Designing a nanobody against a RelE/ParE family toxin

The site on this bacterial type II toxin posed a problem of mixed chemistry. Exposed hydrophobic side chains on helices and a strand lay among charged ones, many of them acidic. A binder had to cover the nonpolar surface without stranding the charges beside it.

Target sequence: MTEAPWVLVVAGPARRAIDRLPERIALAVLDYLVGPLLENPQRVGTPLRGDLVGLHSSRVGAYGIVYEIDNRSRTIRVLYIDHRADIYRPR

Starting nanobody: DVQLVESGGGVVQPGGSLRLSCVASGYSSRYNVMGWYRQAPGKEREKVAHISGLGSLDYADSAKGRFTISRDESKNTVYLQMNSLRPEDTAAYYCRAFNRRDYQEYWGQGTLVTVSS

Structure prediction before any mutation:
Amino acid sequence: MTEAPWVLVVAGPARRAIDRLPERIALAVLDYLVGPLLENPQRVGTPLRGDLVGLHSSRVGAYGIVYEIDNRSRTIRVLYIDHRADIYRPR
Amino acid sequence: DVQLVESGGGVVQPGGSLRLSCVASGYSSRYNVMGWYRQAPGKEREKVAHISGLGSLDYADSAKGRFTISRDESKNTVYLQMNSLRPEDTAAYYCRAFNRRDYQEYWGQGTLVTVSS
Repeated sequence: MTEAPWVLVVAGPARRAIDRLPERIALAVLDYLVGPLLENPQRVGTPLRGDLVGLHSSRVGAYGIVYEIDNRSRTIRVLYIDHRADIYRPR
Repeated sequence: DVQLVESGGGVVQPGGSLRLSCVASGYSSRYNVMGWYRQAPGKEREKVAHISGLGSLDYADSAKGRFTISRDESKNTVYLQMNSLRPEDTAAYYCRAFNRRDYQEYWGQGTLVTVSS
């Protein structure tokens, strides 16, 4: 059964991270966000736990992506994009 | 701000062809990820074809071999060439774009395609 398309929202921190990337890499990240991530957000990532419960993580090359899936509004909110080693650092 | 205007829909017999156009206005439409979706009566909107900012193409299984998405960056226009049309292709066809500069998604108003004898 076909469902309505997901809506993508990119939060400020993630926007800043993309804007710092070389253009070719930024385009690859954007291609992932509006392609595979939106096509199958539950399958391309892993649910997070603890203080990050309700969020998911996935990756594009060396970069980790943390996002939220809101089924009620069918919205994918991308919260953080950073090098994978840094994306889970305690704050 | 990005605005998307679709055109090229109409009524065509099975086996026929149509070319849809989507003109994007706005200074940042270059390298935008753009695609075509469709919605038949009583169904949810579904992806038909997608052209990425890097130029990668992706097609729904129902479109492969019959539809071709392309882009003319000089005109800020994305096309969907639809060949070998079938009655099940009858739907409203919508253009979608992601504008990299404002990180917003935009939808056009849609253009109706009817395939019937």

Numbering is sequential along each chain rather than by an antibody scheme, and all substitutions are in the binder. Structures and outcomes alike were computed, not measured, with each effect resting on how a predicted interface scored. The starting design served as the first lead.

1. With S52D, L54K and R96K, the modelled interface deteriorated sharply. In CDR2, S52 had hydrogen-bonded to target D31 and L54 had covered target L27, A28 and D31, while R96 in CDR3 had bonded to the backbone of target W6. The variant could not be placed reliably. An acid beside target D31 may have been repelled, but no substitution was tested alone.

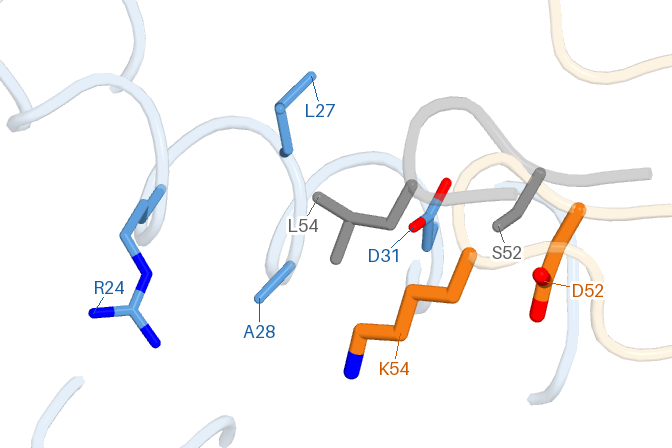
L54K and S52D near target R24, L27, A28 and D31, with old side chains gray, new ones orange and target residues blue. The close-ups each come from a single predicted structure, whose polar contacts are dashed; the description keeps to bonds found in a majority of the models.

2. L54F scored below the current lead. The leucine had rested against the target helix at L27, A28 and D31, whereas the phenylalanine variant had an uncertain binding position. A rigid ring may have fitted this surface less well than an aliphatic side chain.

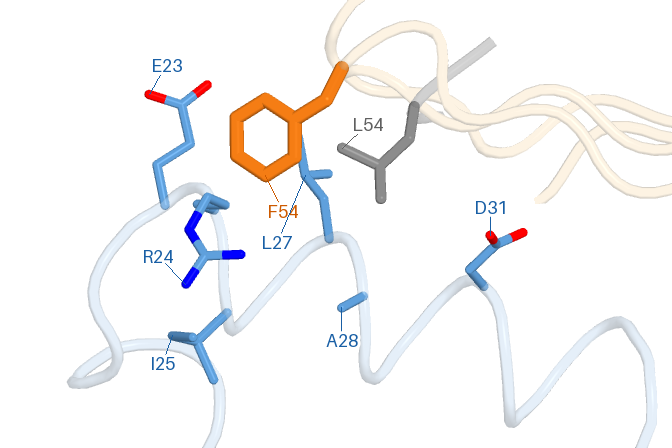
L54F beside target R24, L27, A28 and D31.

3. Y31A was predicted to bind more tightly and became the current lead. The CDR1 tyrosine had leaned on target L27, which alanine only grazed, and binder Y103 gained a hydrogen bond to the backbone of target R15. Removing the ring perhaps let the other loops settle better.

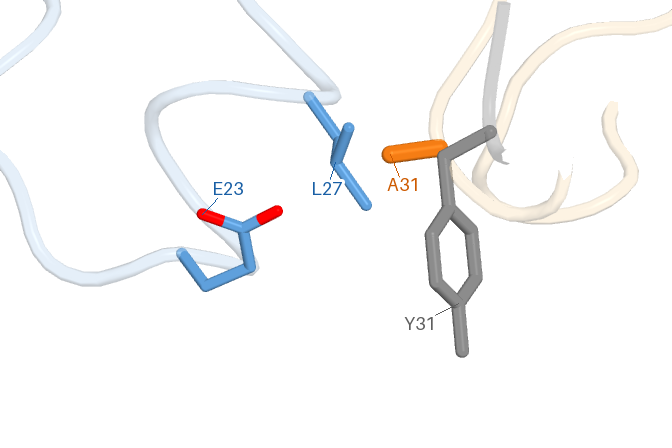
Y31A with target E23 and L27.

4. F98R and R100Y together lowered predicted affinity steeply. In CDR3, F98 had covered target L8 and V34, and R100 had lain against target L30 while forming salt bridges with target D19 and E23. No dependable pose emerged. The pair plausibly put a charge on nonpolar surface while removing one that had acidic partners.

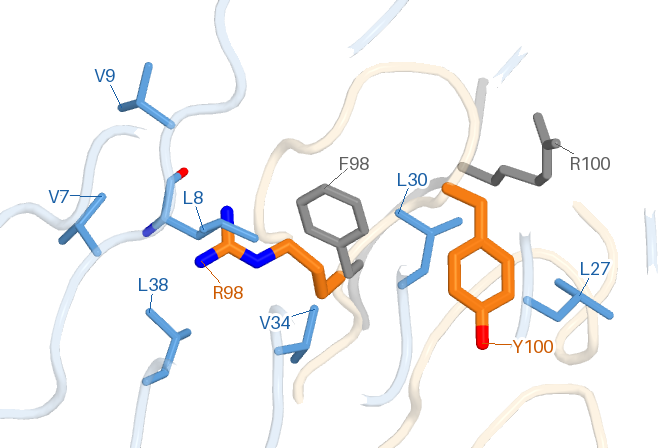
F98R and R100Y, overlaid on the earlier design's pose, near target L8, L27, L30 and V34.

5. The variant carrying S52R, G53S and F98L scored far below the current lead. Binder S52 had contacted target D31, G53 had brushed target L27, and F98 had covered target L8 and V34. Losing the ring might have mattered, but the new complex was too uncertain to separate the three effects.

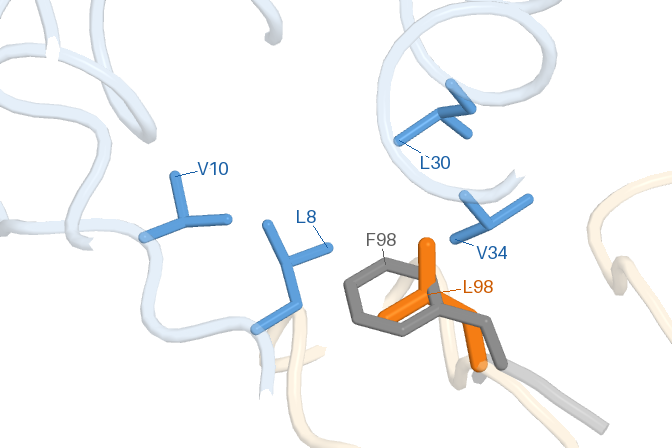
F98L among target L8, V10, L30 and V34.

6. Y103D was predicted to bind much more weakly. This CDR3 tyrosine had lain across target V10, R15 and L30, with hydrogen bonds to target D19 and the R15 backbone. The aspartate variant had no well-defined pose. A short acid probably could not cover that surface and may have repelled target D19.

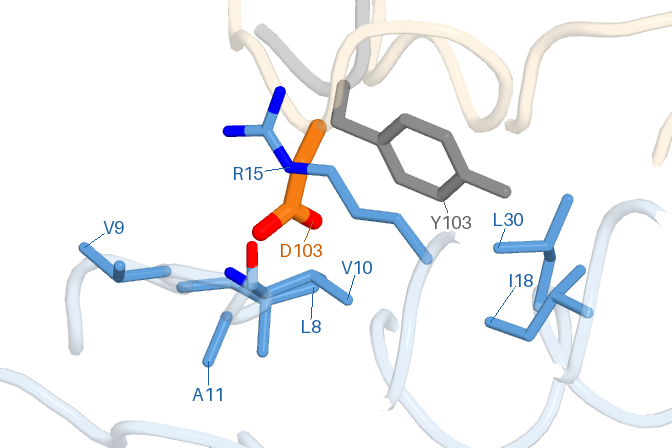
Y103D, overlaid on the earlier design's pose, near target V10, R15, I18 and L30.

7. G53A and E105L improved the modelled interface, and both were carried forward. Where glycine had only brushed target L27, A53 sat against it, and the backbones of binder A53 and L54 bonded to target D31. In CDR3, E105 had skimmed target L8, while leucine lightly touched target W6, L8, V34 and L38, a setting that likely suited an uncharged residue. Binder R96 gained a bond to the backbone of target V34, and F98 reached target L30. Binder Y37 lost its contact with target P5, and Y103 its bond to the target R15 backbone. Neither substitution could take sole credit.

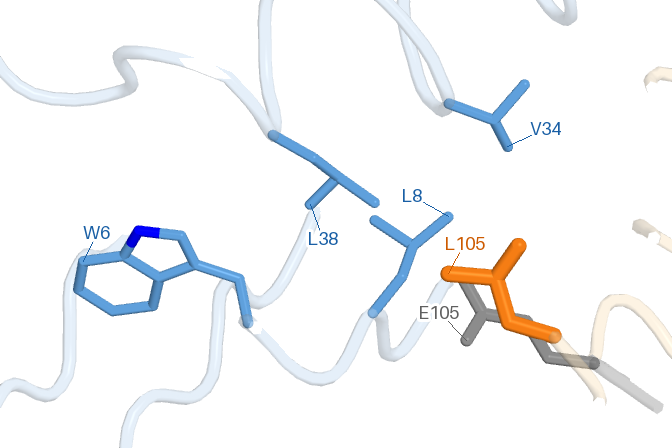
E105L facing target W6, L8, V34 and L38.

8. Predicted affinity fell a long way with R100M. Methionine kept the contact with target L30 and added target L27, but the salt bridge to target E23 disappeared, as did a backbone hydrogen bond between binder D102 and target R15. Extra nonpolar contact apparently could not replace the charge pair.

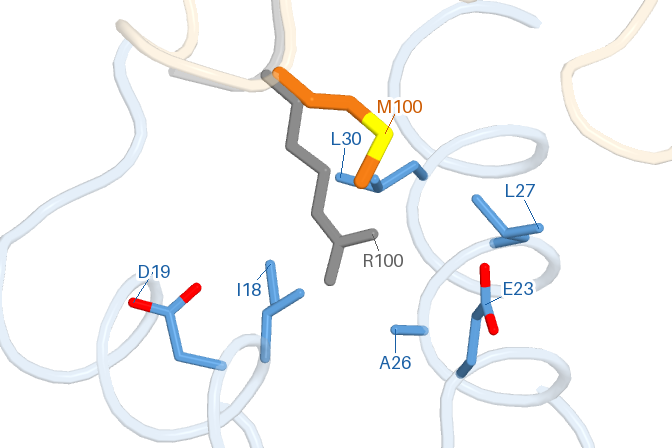
R100M near target D19, E23, L27 and L30.

9. N32L, V33I and S52R together scored above the current lead and replaced it. In CDR1, N32 had made no steady contact, whereas leucine grazed target L27 and L30. Binder V33 had met target D31 and V34, and isoleucine met target L30 and V34. R52 stayed against target D31 but lost serine's hydrogen bond. Better hydrophobic coverage or a positive charge near the acid may have helped, although no salt bridge appeared there.

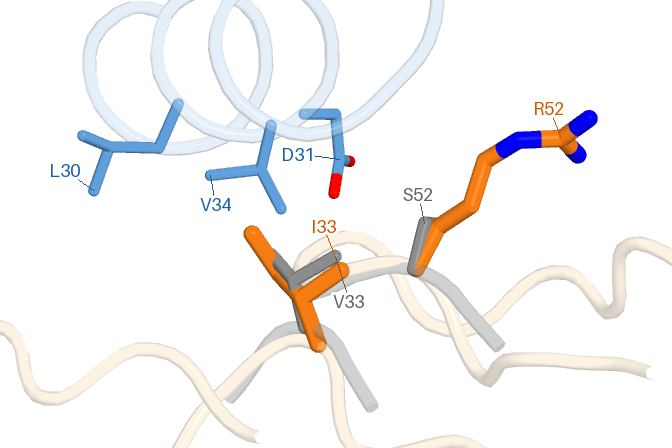
V33I and S52R beside target L30, D31 and V34.

10. With F98V and Y103T, the modelled interface deteriorated greatly. Valine kept target V34 but lost target L30. Tyrosine had spanned target V10, R15, I18, D19 and L30, while threonine kept only V10 and made a hydrogen bond to R15. The salt bridge from binder R100 to target E23 also broke. The smaller side chains probably left too much surface uncovered.

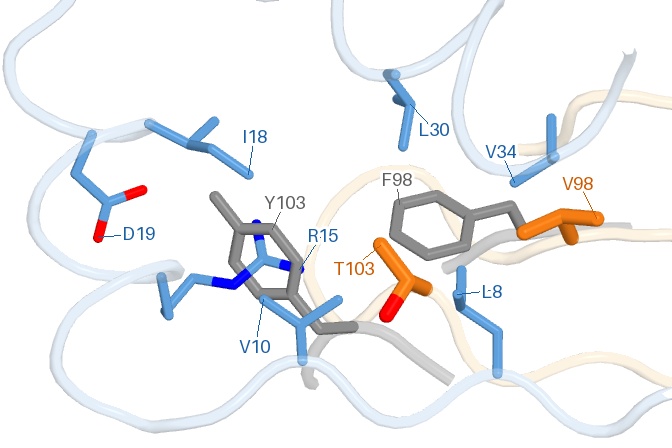
F98V and Y103T near target V10, R15, I18, D19, L30 and V34.

11. R96G with Y103R was predicted to bind far more weakly. Glycine removed the side chain that had bonded to the target V34 backbone, and arginine replaced the ring spanning target V10, I18 and L30. Repulsion from target R15 was possible, but the pose was too unreliable to show it.

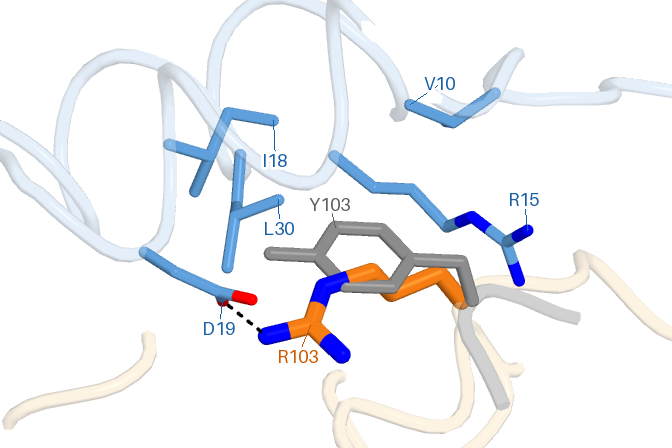
Y103R near target V10, R15, I18, D19 and L30.

12. R52H, R96Y and L105I brought a large fall in predicted affinity. Histidine added a hydrogen bond to target D31, and I105 reached target L8 and L38 as well as V34. However, Y96 lost arginine's bond to the target V34 backbone, and binder L54 lost its bond to target D31 and its contact with target A28. These losses, or the removal of two positive charges, may have outweighed the gains.

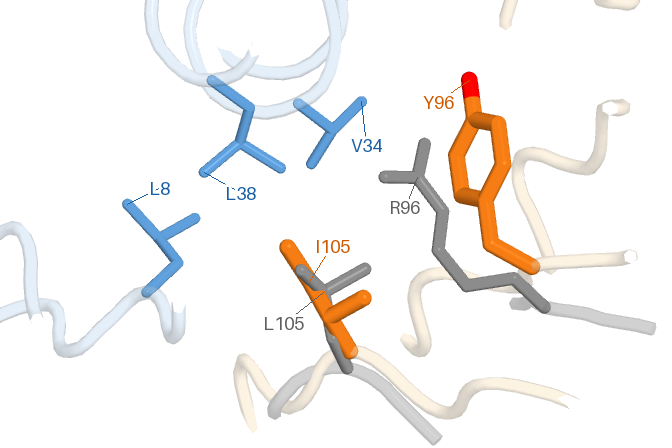
L105I and R96Y beside target L8, V34 and L38.

13. The combination of A53R, Y103Q and L105P scored far below the current lead. It replaced the methyl group against target L27, the broad tyrosine contact, and the leucine against target V34. Proline may also have distorted CDR3, though without a trustworthy pose the cause remained open.

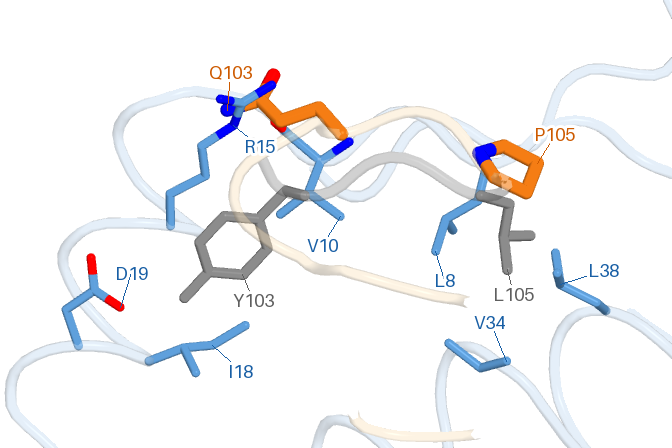
Y103Q and L105P, overlaid on the earlier design's pose, near target L8, V10, R15, D19 and V34.

14. Under A53M and R100N, the modelled interface deteriorated markedly. Methionine kept alanine's interactions and added contact with target L30 and D31, although binder L54 lost its backbone bond to target D31. Asparagine scarcely reached target L30 and lost the salt bridge to target E23. That loss echoed variant 8 and could explain the result without any harm from M53.

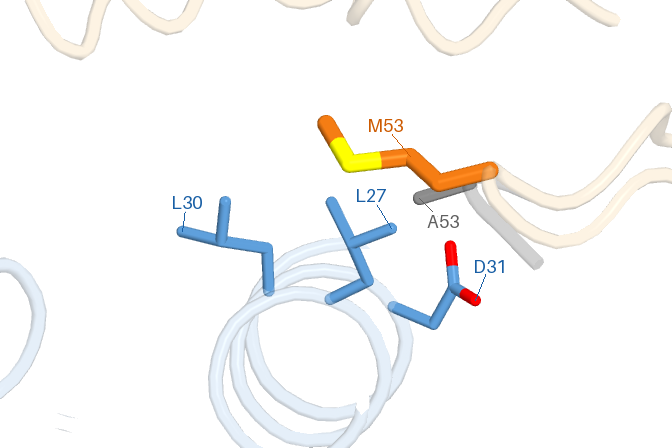
A53M against target L27, L30 and D31.

15. Predicted affinity fell with I33L, R52Y and R96K. L33 held target V34 but lost target L30, Y52 added target G35 to the contact with D31, and K96 lost the bond to the target V34 backbone. Binder L32 moved onto target L27. Lysine may have been a poor substitute for arginine's hydrogen-bonding group, but its effect was not isolated.

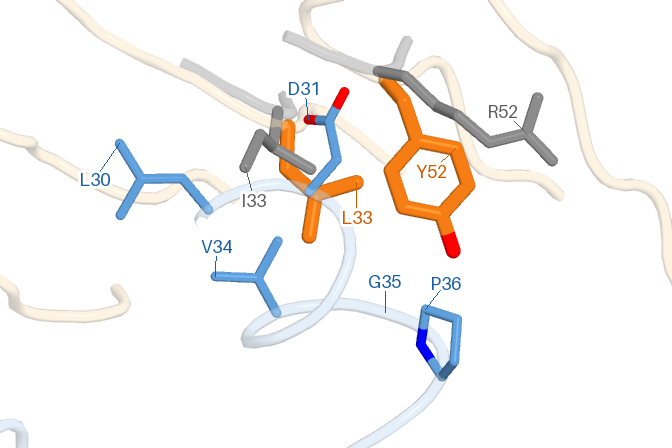
R52Y and I33L near target L30, D31, V34 and G35.

16. L54I left predicted affinity essentially unchanged, and the current lead was retained. Isoleucine kept target L27 and the backbone bond to target D31 but lost target R24 and A28. Binder R96 gained contact with target V34, while I33 lost target L30 and V34, and Y103 lost target L30. The contacts did not explain why these losses cost so little.

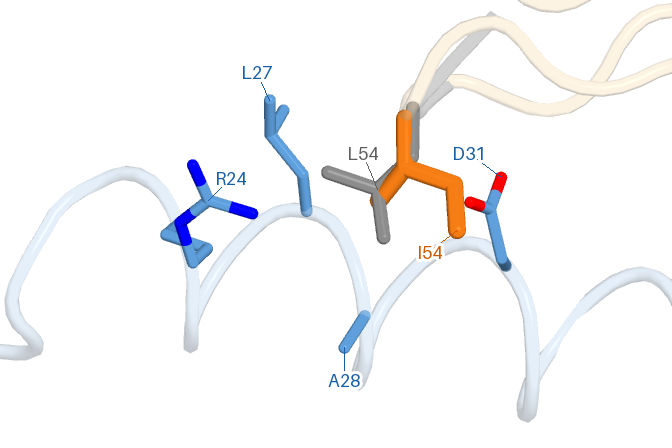
L54I beside target R24, L27, A28 and D31.

17. F98T with R100V was predicted to bind much more weakly. Threonine kept target V34 but lost target L30, and valine touched L30 but could not pair with target E23. Binder Y103 also lost its hydrogen bond to target D19. Both new residues were probably too short, and valine lacked the charge.

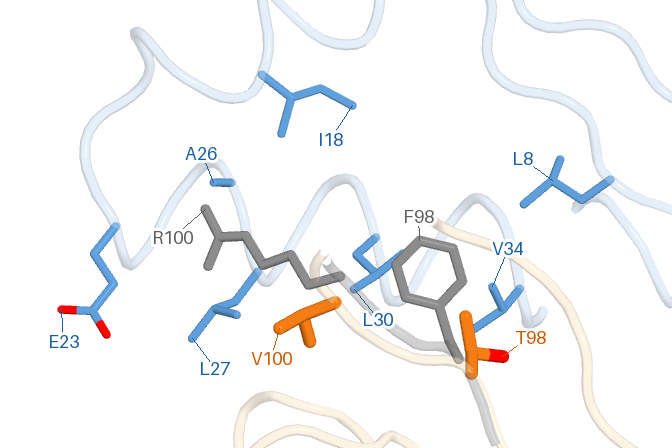
R100V and F98T near target E23, L27, L30 and V34.

The best design was variant 9, which carried Y31A, N32L, V33I, S52R, G53A and E105L. It scored far above the starting design, and its interface was predicted with confidence.

Final sequence: DVQLVESGGGVVQPGGSLRLSCVASGYSSRALIMGWYRQAPGKEREKVAHIRALGSLDYADSAKGRFTISRDESKNTVYLQMNSLRPEDTAAYYCRAFNRRDYQLYWGQGTLVTVSS

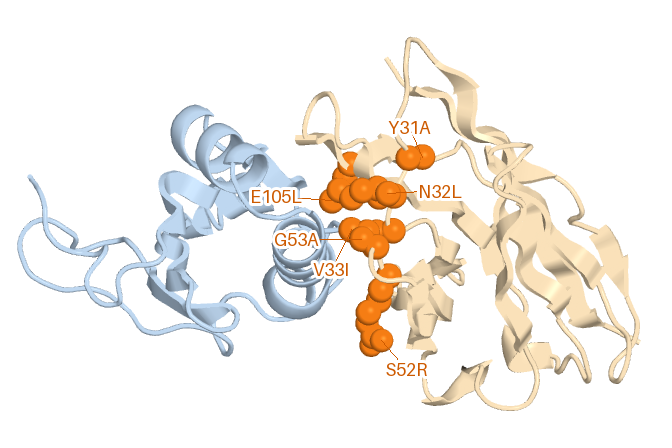
The final complex, with the target pale blue, the binder pale orange and the side chains that differ from the start as orange spheres.

The predictions favored a CDR3 that matched both sides of the site's chemistry. The clearest evidence, from single substitutions, was for R100 pairing with target E23 and for Y103 covering target V10, I18 and L30 while bonding to target D19. Combined substitutions also supported an aromatic F98 over target L30 and V34, and R96 reaching the target V34 backbone.

Around this core, the predictions favored a small residue at binder position 31 and leucine or isoleucine at 54. Nonpolar L32, I33, A53 and L105, along with R52 beside target D31, were favored only as parts of groups. The CDR2 backbone bonded to target D31, while framework R45 and W107 rested on target P5 and framework K47 paired with target E39, though these framework residues were never varied.

The changes to avoid, by these predictions, were removing the charge at binder position 100, placing an acid at 103, and putting phenylalanine at 54. Every variant that replaced R96, F98 or Y103 scored lower, and added contacts were no guarantee of tighter predicted binding when a salt bridge or backbone hydrogen bond was lost.